# Side-chain replacements in a minibinder against an alkaline-shock protein

The starting design is an 80-residue minibinder whose two helices lie against an alkaline-shock protein from Desulfuribacillus. The target sequence may represent a single domain. All structures and outcomes here come from computation, and no affinity has been measured.

Target sequence: MTTQIIKEIQSISGVKGRLTFNPEVIKHIAAIVARDVIGIYSISGGIFDGIAERLSNKQQYKGIKVVVEESEVVFDINIIVEYAHSIPDIYKELKSDLKQTIYYMTGLEVVEVNLMVDGLKIVEELNEEIAKD

Starting binder sequence: SREEMEELLKRLEKAEDELDNLMANIIEMYVDQFRERLKKKPNEKEIEKAMEEFRKILGAYDETKKVLEEAIEELKEALS

The two are predicted to dock like this:
Amino acid sequence: MTTQIIKEIQSISGVKGRLTFNPEVIKHIAAIVARDVIGIYSISGGIFDGIAERLSNKQQYKGIKVVVEESEVVFDINIIVEYAHSIPDIYKELKSDLKQTIYYMTGLEVVEVNLMVDGLKIVEELNEEIAKD
Amino acid sequence: SREEMEELLKRLEKAEDELDNLMANIIEMYVDQFRERLKKKPNEKEIEKAMEEFRKILGAYDETKKVLEEAIEELKEALS
């Protein structure tokens, strides 16, 4: 399905080539998807606060690395998880949501998601920790 | 003048930041729309139309970004 759409775009242009995407756009999509996964508190480095407003911040995606080759995508994602959430369930949901969203928006196939949990956050303590930071 | 070039550089860098912020908001809107559609049994025709619209916007962003980056680089070289 998506492969056929990519071929259609190439055919319409009359020039042979591959449609490629700016890696920062792909990272931004991934950051938004991760933000909506229940149990993920943040991407390491605080990226959630700046994602929608700060695509211009050239170093804001420290917790997301992406490699795109051919039509396949590999993500390396570092997160902080909320206390009392199942990390395996978070991982399963994140993989599924990334695969679907990236596929529908870009036509690329997510073939690998490597998740690193860098820390744990307690939501009630978070409100107190915001005052400290 | 050097002062005029420095001011123009500031304006171009601000324009680049504003373009990137606008694009980030557009991406978020499309991600949210696609995820909502996936929850409600997607209509493939509607999804394909939205993909086409997003790709046109992305193409325009990439072209504009390239022009801004080239202009900024030229000014930086002239000022160095």
């Amino acid at each position: 399905m998506t492969t056929q759409i990519i071929k259609e775009i190439q055919s319409i242009s009359g020039v042979k080539g591959r449609l490629t995407f700016n890696p920062e756009v792909i990272k931004h999509i991934a950051a938004i998807v991760a933000r909506d996964v229940i149990g993920i508190y943040s991407i390491s480095g605080g990226i959630f606060d700046g994602i929608a407003e700060r695509l211009s911040n050239k170093q804001q995606y420290k917790g997301i690395k992406v490699v795109v080759e051919e039509s396949e995508v590999v993500f390396d994602i570092n997160i902080i998880v909320e206390y009392a959430h199942s990390i395996p369930d978070i991982y399963k949901e994140l993989k599924s949501d990334l695969k679907q969203t990236i596929y529908y928006m870009t036509g690329l196939e997510v073939v690998e998601v490597n998740l690193m949990v860098d820390g744990l956050k307690i939501v009630e303590e978070l409100n107190e920790e915001i005052a400290k930071d | 003048s050097r002062e005029e070039m420095e001011e123009l550089l500031k304006r171009l860098e601000k324009a680049e930041d504003e373009l990137d912020n606008l694009m980030a908001n557009i991406i978020e809107m499309y991600v949210d729309q696609f995820r909502e559609r996936l929850k409600k049994k997607p209509n493939e025709k509607e999804i394909e139309k939205a993909m086409e619209e997003f790709r046109k916007i992305l193409g325009a962003y990439d072209e504009t970004k390239k022009v801004l980056e080239e202009a900024i680089e030229e000014l930086k070289e002239a000022l160095s």

On the binder's first helix, Ala24, Ile27 and Val31 follow the target surface from His28 across Ile29 and Ile32 to Met105. Binder Phe34 also meets Met105, and Leu38 reaches target Tyr104. Binder Glu28 forms a salt bridge with target Arg35, while the binder's own Arg35 pairs with target Asp36 and Asp97. On the second helix, Ile47 and Met51 rest on target Tyr104, Phe54 on Met105, and Leu58 on Phe21 and Val25.

Each variant is made from, and compared with, the best design so far, called the incumbent.

## p.Met23Arg/p.Ala24Gly

Once p.Met23Arg/p.Ala24Gly is introduced, the predicted interaction weakens sharply, and the binder cannot be placed reliably. Binder Met23 has no steady contact to lose, but Ala24 lies against target His28 and Leu55, with a backbone hydrogen bond to His28. Glycine removes the methyl group and tends to loosen helices, a plausible cost, although the new arginine may also contribute.

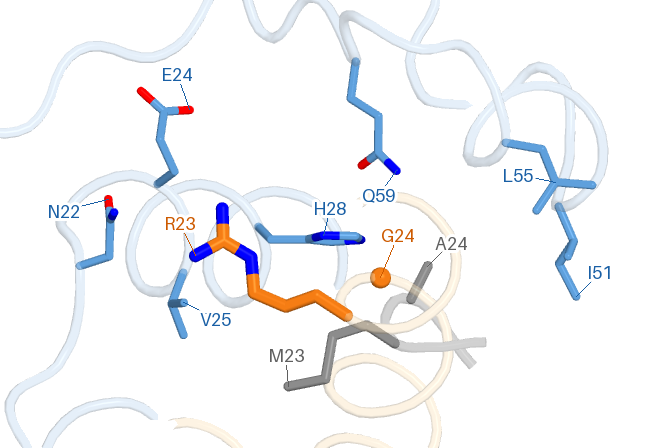
Replacements p.Ala24Gly/p.Met23Arg near target Val25, His28 and Leu55, with old side chains gray, new ones orange and target residues blue. The close-ups each come from a single predicted structure, whose polar contacts are dashed; the text counts only contacts that most of the models share.

## p.Ala24Val/p.Leu38Ala/p.Met51Phe/p.Leu58Ile

After p.Ala24Val/p.Leu38Ala/p.Met51Phe/p.Leu58Ile, the binder is expected to hold the target more loosely than the incumbent does. Binder Val24 still touches target His28 but loses the hydrogen bond, and Ala38 no longer reaches Tyr104. Binder Phe51 also leaves Tyr104, for Met105, Thr106 and Gly107, while Ile58 keeps the leucine's partners. Uncovering the target tyrosine may account for part of the decline.

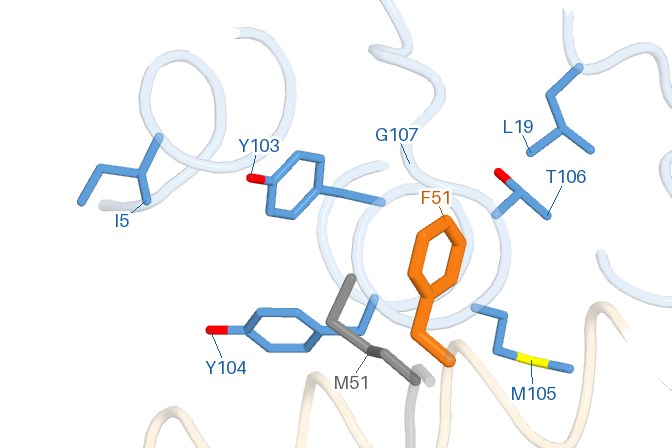
Replacement p.Met51Phe near target Tyr104, Met105, Thr106 and Gly107.

## p.Ile27Phe/p.Val31Ser

If p.Ile27Phe/p.Val31Ser is tested, it is predicted to come out far behind the incumbent, as the model finds no trustworthy complex. The original binder residues together cover target Val25, His28, Ile29, Ile32, Thr101 and Met105. A rigid ring may crowd this largely hydrophobic surface, and a small hydroxyl would cover it poorly.

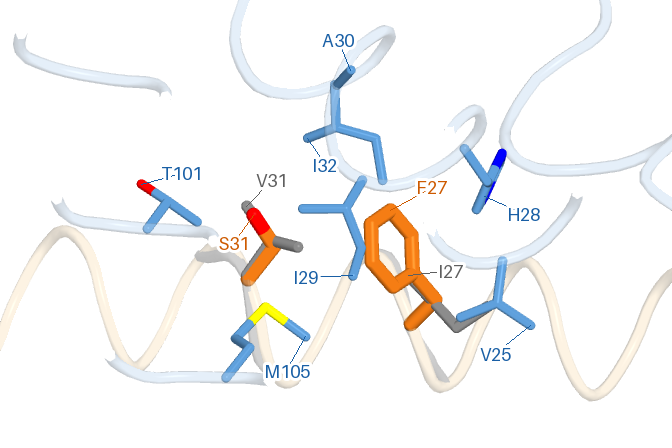
Replacements p.Ile27Phe/p.Val31Ser, laid onto the earlier pose near target Val25, Ile29, Ile32 and Met105.

## p.Ile27Ser/p.Glu44Arg

With p.Ile27Ser/p.Glu44Arg in the binder, predicted affinity falls. Where Ile27 nestles against target Val25, His28 and Ile29, serine only grazes the surface, and binder Val31 also loses Ile29. Position 44 makes no steady contact with either charge, so reduced hydrophobic burial at 27 is the likelier cause.

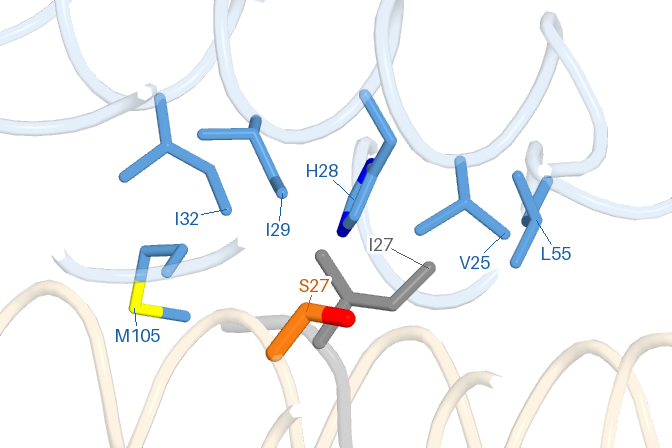
Replacement p.Ile27Ser near target Val25, His28 and Ile29.

## p.Met51Ala/p.Leu58Asn

Once p.Met51Ala/p.Leu58Asn is introduced, the modelled interaction strengthens. Binder Asn58 gives up target Val25 but keeps Phe21 and adds a hydrogen bond to the backbone of Thr20. Ala51 only brushes target Tyr104 and Met105, while binder Phe54 gains Phe21. An amide suits exposed loop backbone, and the smaller residue at 51 may let the helix settle. Both replacements enter the new incumbent.

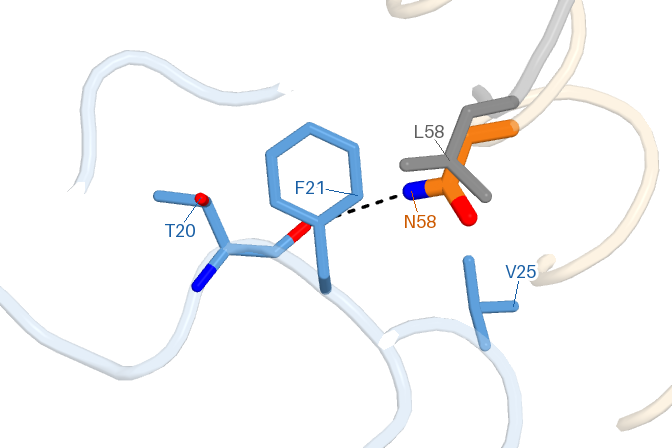
Replacement p.Leu58Asn near target Thr20, Phe21 and Val25.

## p.Ala24Val/p.Ala51Lys/p.Asn58Glu/p.Val67Ile

After p.Ala24Val/p.Ala51Lys/p.Asn58Glu/p.Val67Ile, the computed hold on the target is looser than the incumbent's, and the binder shifts. Valine at 24 again loses the hydrogen bond to target His28. Binder Glu58 trades the bond to target Thr20 for one to the Asn22 backbone, Lys51 stretches across Tyr103, Tyr104 and Thr106, and position 67 stays clear of the interface. The recurring loss at His28 suggests that a branched residue fits poorly at 24.

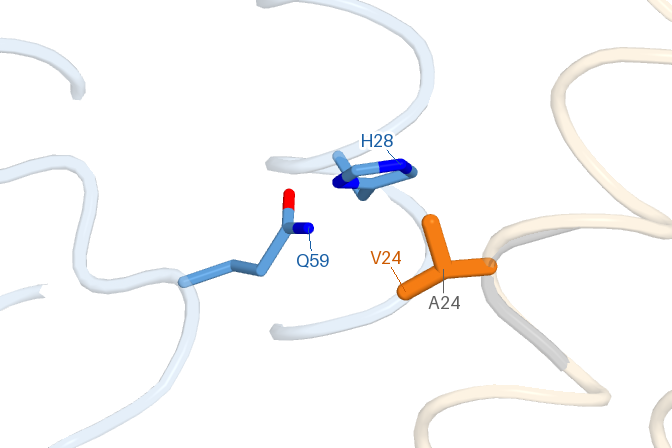
Replacement p.Ala24Val near target His28 and Gln59, with the old binder laid onto the new pose.

## p.Asp17Asn/p.Asp20Phe/p.Phe34Leu/p.Ala51Gln

If p.Asp17Asn/p.Asp20Phe/p.Phe34Leu/p.Ala51Gln is tested, it is expected to finish ahead of the incumbent. Binder Phe20 exchanges a backbone hydrogen bond to target Asn57 for contact with Glu24 and Lys58, while Asn17 skims Asn57. Leu34 keeps target Tyr104 and swaps Met105 for Thr101, and Gln51 hydrogen-bonds to the Tyr103 backbone.

The pose shifts, bringing binder Tyr30 onto target Met105 and Phe54 onto Ile29 and Thr106. Broader burial and the new bond may both help, but their effects cannot be separated. All four replacements are carried forward.

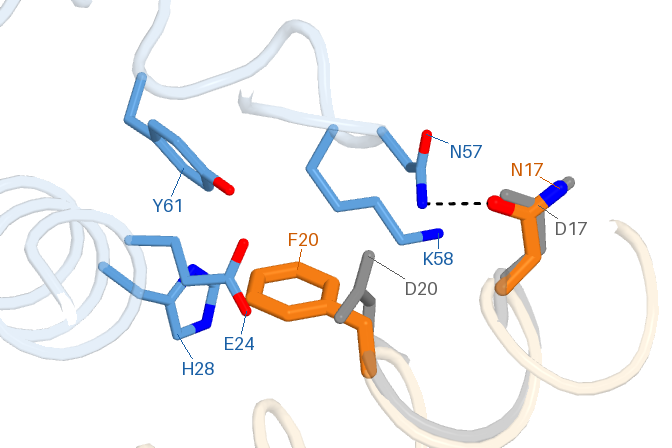
Replacements p.Asp20Phe/p.Asp17Asn near target Glu24, Asn57 and Lys58, with the old binder laid onto the new pose.

## p.Leu38Arg/p.Phe54Leu

With p.Leu38Arg/p.Phe54Leu in the binder, predicted affinity drops steeply. Binder Arg38 gains a salt bridge to target Asp97 but abandons Gln100 and Tyr104. Leu54 keeps target Phe21 and Met105 while losing Val25, Ile29 and Thr106, which the larger ring also spans. An exposed ion pair seems a poor return for so much hydrophobic contact.

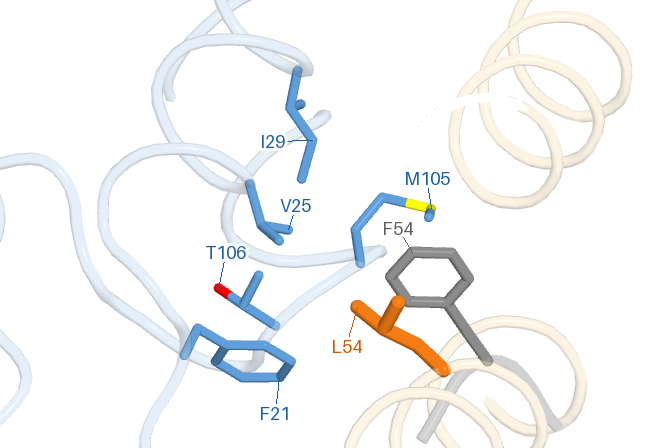
Replacement p.Phe54Leu near target Phe21, Val25, Ile29, Met105 and Thr106.

## p.Glu16Gln/p.Phe20Tyr/p.Gln51Leu/p.Arg55Ser

Once p.Glu16Gln/p.Phe20Tyr/p.Gln51Leu/p.Arg55Ser is introduced, the predicted interaction weakens greatly. Binder Tyr20 adds hydrogen bonds to target His28 and Gln60, while positions 16 and 55 contribute little before or after. Leu51 meets target Ile9, Tyr104 and Met105 but loses the bond to Tyr103, and binder Phe54 slips off Ile29 and Thr106. These losses along the second helix may outweigh the new bonds.

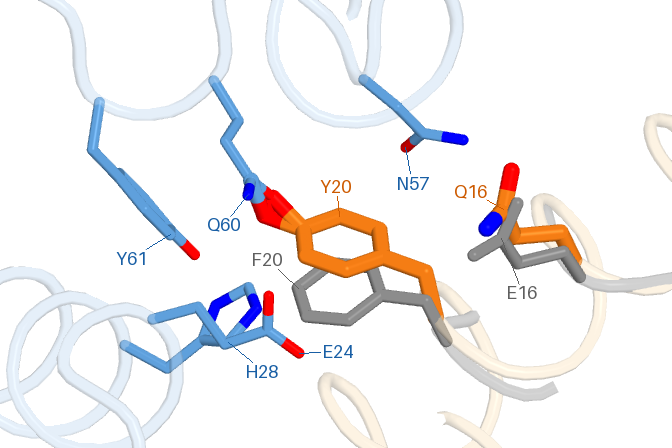
Replacements p.Phe20Tyr/p.Glu16Gln near target Glu24, His28 and Gln60, with the old binder laid onto the new pose.

## p.Asn17His/p.Leu38Phe

After p.Asn17His/p.Leu38Phe, the binder is predicted to grip the target more tightly than the incumbent does. Unlike the loosely engaged asparagine, His17 lies against target Arg54 and Leu55 and hydrogen-bonds to the Arg54 backbone. Binder Phe38 gives up target Gln100 but sets an aromatic ring against Tyr104, while Leu34 moves from Thr101 to Met105 and Ile47 gains Tyr103. Either end of the interface could supply the gain, and both replacements are retained.

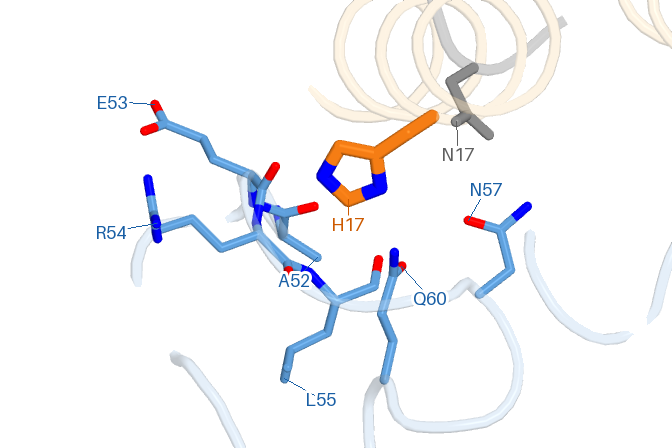
Replacement p.Asn17His near target Arg54, Leu55 and Asn57.

## p.Ala24Gln/p.Tyr30Phe/p.Arg35Tyr/p.Phe54Leu

If p.Ala24Gln/p.Tyr30Phe/p.Arg35Tyr/p.Phe54Leu is tested, it is expected to trail the incumbent badly, with no dependable binding arrangement. The variant enlarges binder residue 24 beside target His28, removes the hydroxyl from Tyr30 near Met105, and takes away the charge that pairs with Asp36. It also shrinks the widely connected Phe54. Any of these changes could contribute.

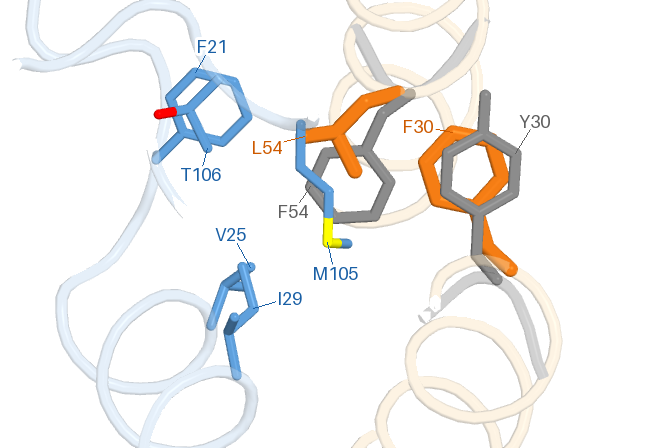
Replacements p.Phe54Leu/p.Tyr30Phe, laid onto the earlier pose near target Phe21, Ile29 and Met105.

## p.His17Asn/p.Lys65Ser

With p.His17Asn/p.Lys65Ser in the binder, predicted affinity holds, and the incumbent stays. Asn17 loses the bond to target Arg54 and only brushes that loop. Binder Ser65 drops the lysine's contact with target Glu24, which binder Tyr61 also leaves. These peripheral contacts appear dispensable.

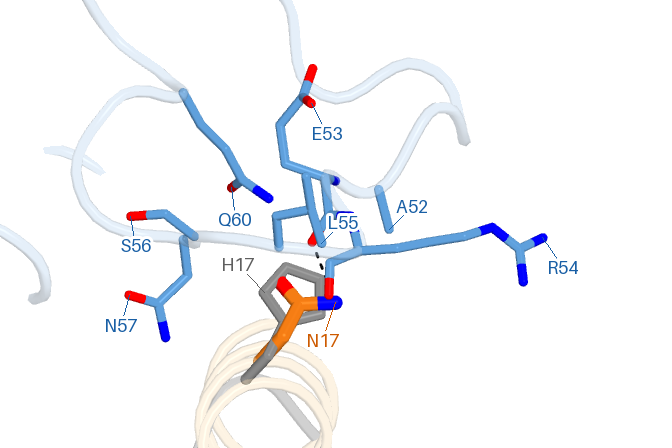
Replacement p.His17Asn near target Arg54, Leu55, Ser56 and Asn57.

## p.His17Asn/p.Asn21Asp/p.Val31Ile/p.Gly59Glu

Once p.His17Asn/p.Asn21Asp/p.Val31Ile/p.Gly59Glu is introduced, the computed interaction persists essentially unaltered, so nothing is adopted. Binder Ile31 keeps the valine's partners and adds target Ile29, a conservative extension that the site seems to tolerate. Positions 21 and 59 remain out of contact, and Asn17 disengages. Since histidine again seems expendable, Phe38 may explain their earlier joint gain, though it is never tested alone.

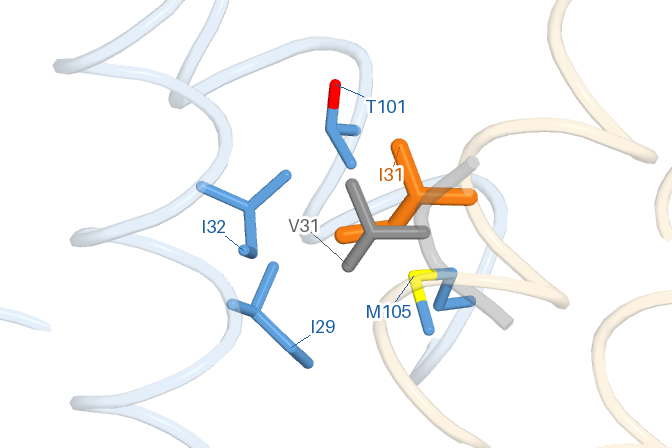
Replacement p.Val31Ile near target Ile29, Ile32, Thr101 and Met105.

## p.Asn21Lys/p.Gln51Asp/p.Phe54Tyr/p.Lys65His

After p.Asn21Lys/p.Gln51Asp/p.Phe54Tyr/p.Lys65His, the predicted hold is much looser than the incumbent's, and the binder's placement becomes uncertain. Tyr54 would bring a hydroxyl into a mostly nonpolar target patch, and the shorter, charged Asp51 is unlikely to reproduce glutamine's bond to target Tyr103. Both are stronger suspects than the changes at noncontacting binder position 21 and peripheral 65.

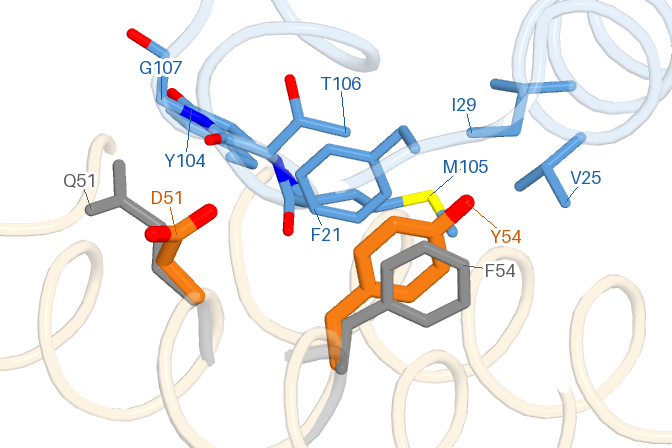
Replacements p.Phe54Tyr/p.Gln51Asp, laid onto the earlier pose near target Phe21, Met105, Thr106 and Gly107.

## p.Phe20Met/p.Glu28Asp/p.Phe54Leu/p.Asp62Ala

If p.Phe20Met/p.Glu28Asp/p.Phe54Leu/p.Asp62Ala is tested, it is predicted to fall well behind the incumbent, again without a credible complex. The binder gives up the ring lying against target Glu24, Gln60 and Tyr61, shortens the acid that reaches Arg35, and removes the side chain bonded to Asn22. Leu54 once more accompanies a large decline, although the other replacements may share responsibility.

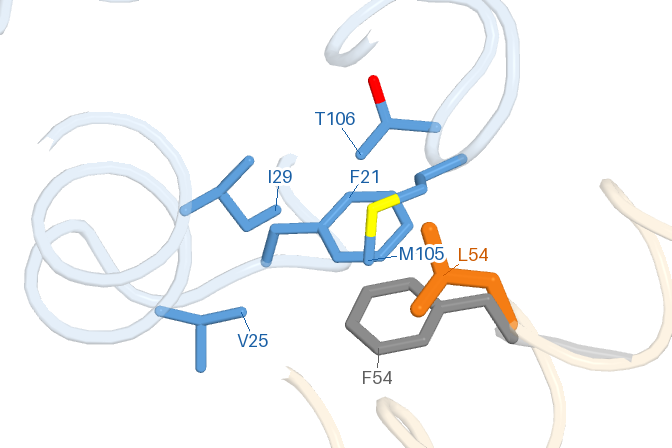
Replacement p.Phe54Leu, laid onto the earlier pose near target Val25, Ile29 and Met105.

## p.Asn25Tyr/p.Glu28Gln/p.Asn58Pro/p.Lys65Ala

With p.Asn25Tyr/p.Glu28Gln/p.Asn58Pro/p.Lys65Ala in the binder, modelled affinity falls markedly. Binder Gln28 keeps target Ile32 but reduces the salt bridge with Arg35 to a hydrogen bond. Pro58 touches target Phe21 and Val25 yet loses the bond to Thr20, and Ala65 leaves Glu24. Tyr25 makes no steady contact. Binder Phe20, Tyr30 and Val31 also lose contacts, perhaps because proline distorts the second helix and unsettles the whole fit.

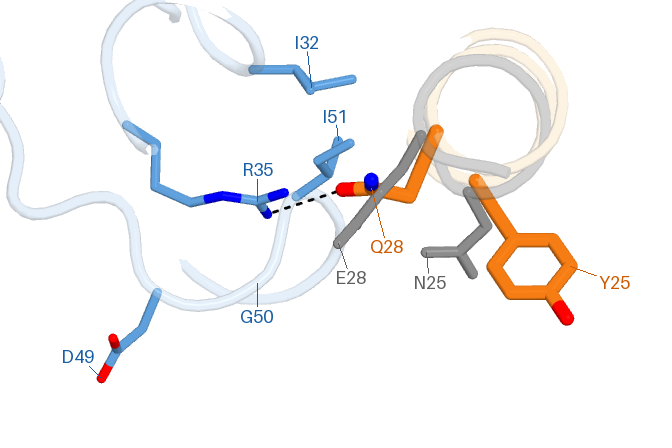
Replacements p.Glu28Gln/p.Asn25Tyr near target Ile32 and Arg35.

## p.Asp62Tyr/p.Lys65Gln

Once p.Asp62Tyr/p.Lys65Gln is introduced, the predicted interaction remains about as strong, and the incumbent stands. Binder Tyr62 makes only glancing contact with target Asn22 in place of a hydrogen bond, and Gln65 and Tyr61 no longer rest on Glu24. Water probably competes well for these rim positions, making their contacts cheap to lose.

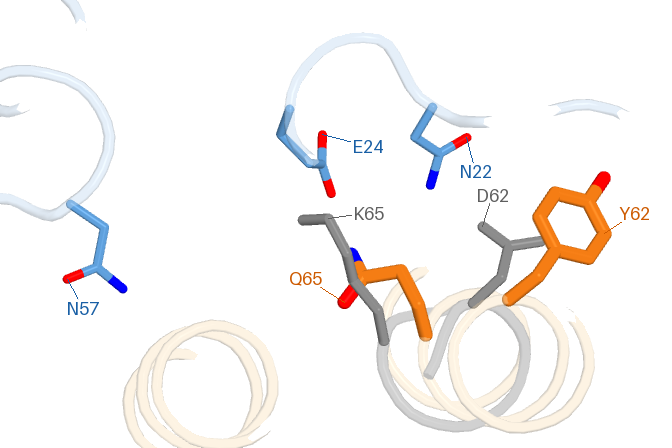
Replacements p.Lys65Gln/p.Asp62Tyr near target Asn22 and Glu24.

## p.Arg35Met/p.Phe54His

After p.Arg35Met/p.Phe54His, the binder is expected to hold on far more loosely than the incumbent does, and no convincing pose emerges. Methionine cannot form the salt bridge with target Asp36, although it removes a like charge near target Arg35. Histidine is smaller and more polar than phenylalanine, and probably suits the patch around target Ile29 and Met105 less well.

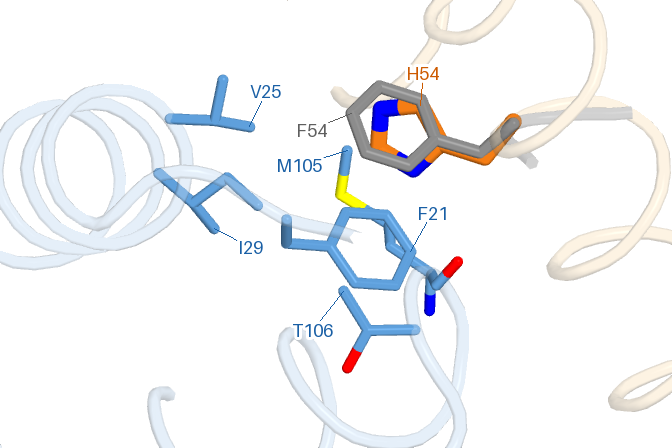
Replacement p.Phe54His, laid onto the earlier pose near target Phe21, Val25, Ile29 and Met105.

## The final design and the target's preferences

The best design overall carries p.Asp17His/p.Asp20Phe/p.Phe34Leu/p.Leu38Phe/p.Met51Gln/p.Leu58Asn relative to the start. It is predicted to bind far better than the starting design, and its interface is modelled with confidence.

Final binder sequence: SREEMEELLKRLEKAEHELFNLMANIIEMYVDQLRERFKKKPNEKEIEKAQEEFRKINGAYDETKKVLEEAIEELKEALS

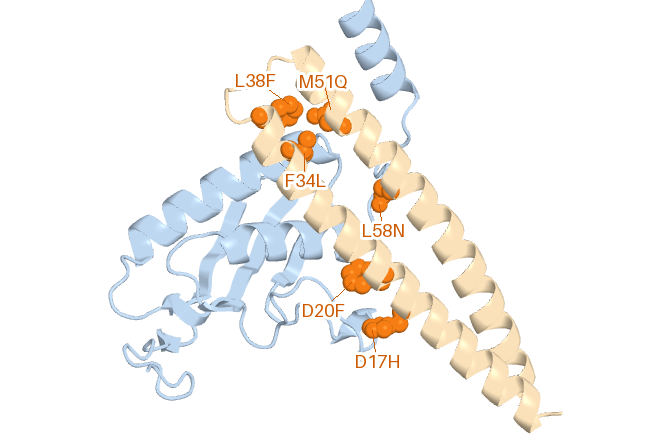
The final complex, with the target pale blue, the binder pale orange and side chains that differ from the start shown as orange spheres.

Because replacements always come in groups, preferences at individual positions remain inferences. The predictions favor a hydrophobic center, with binder Phe54 spanning target Phe21, Val25, Ile29, Met105 and Thr106, supported by isoleucine at 27 and valine or isoleucine at 31. Every variant that replaces Phe54 fares far worse. Alanine is preferred at binder position 24, close against target His28. Leu34 and Phe38 suit the surface around target Tyr104, and Phe20 accompanies a gain at the opposite end.

Around this center, the predictions favor neutral amides at binder positions 51 and 58, bonding to the backbone of target Tyr103 and Thr20. They also favor keeping binder Glu28 and Arg35 opposite target Arg35 and Asp36. Binder positions 17, 62 and 65 appear tolerant. The changes to avoid are smaller or more polar residues at 54, serine at 27 or 31, phenylalanine at 27, glycine or larger side chains at 24, proline at 58, and giving up the hydrophobic contact between position 38 and target Tyr104.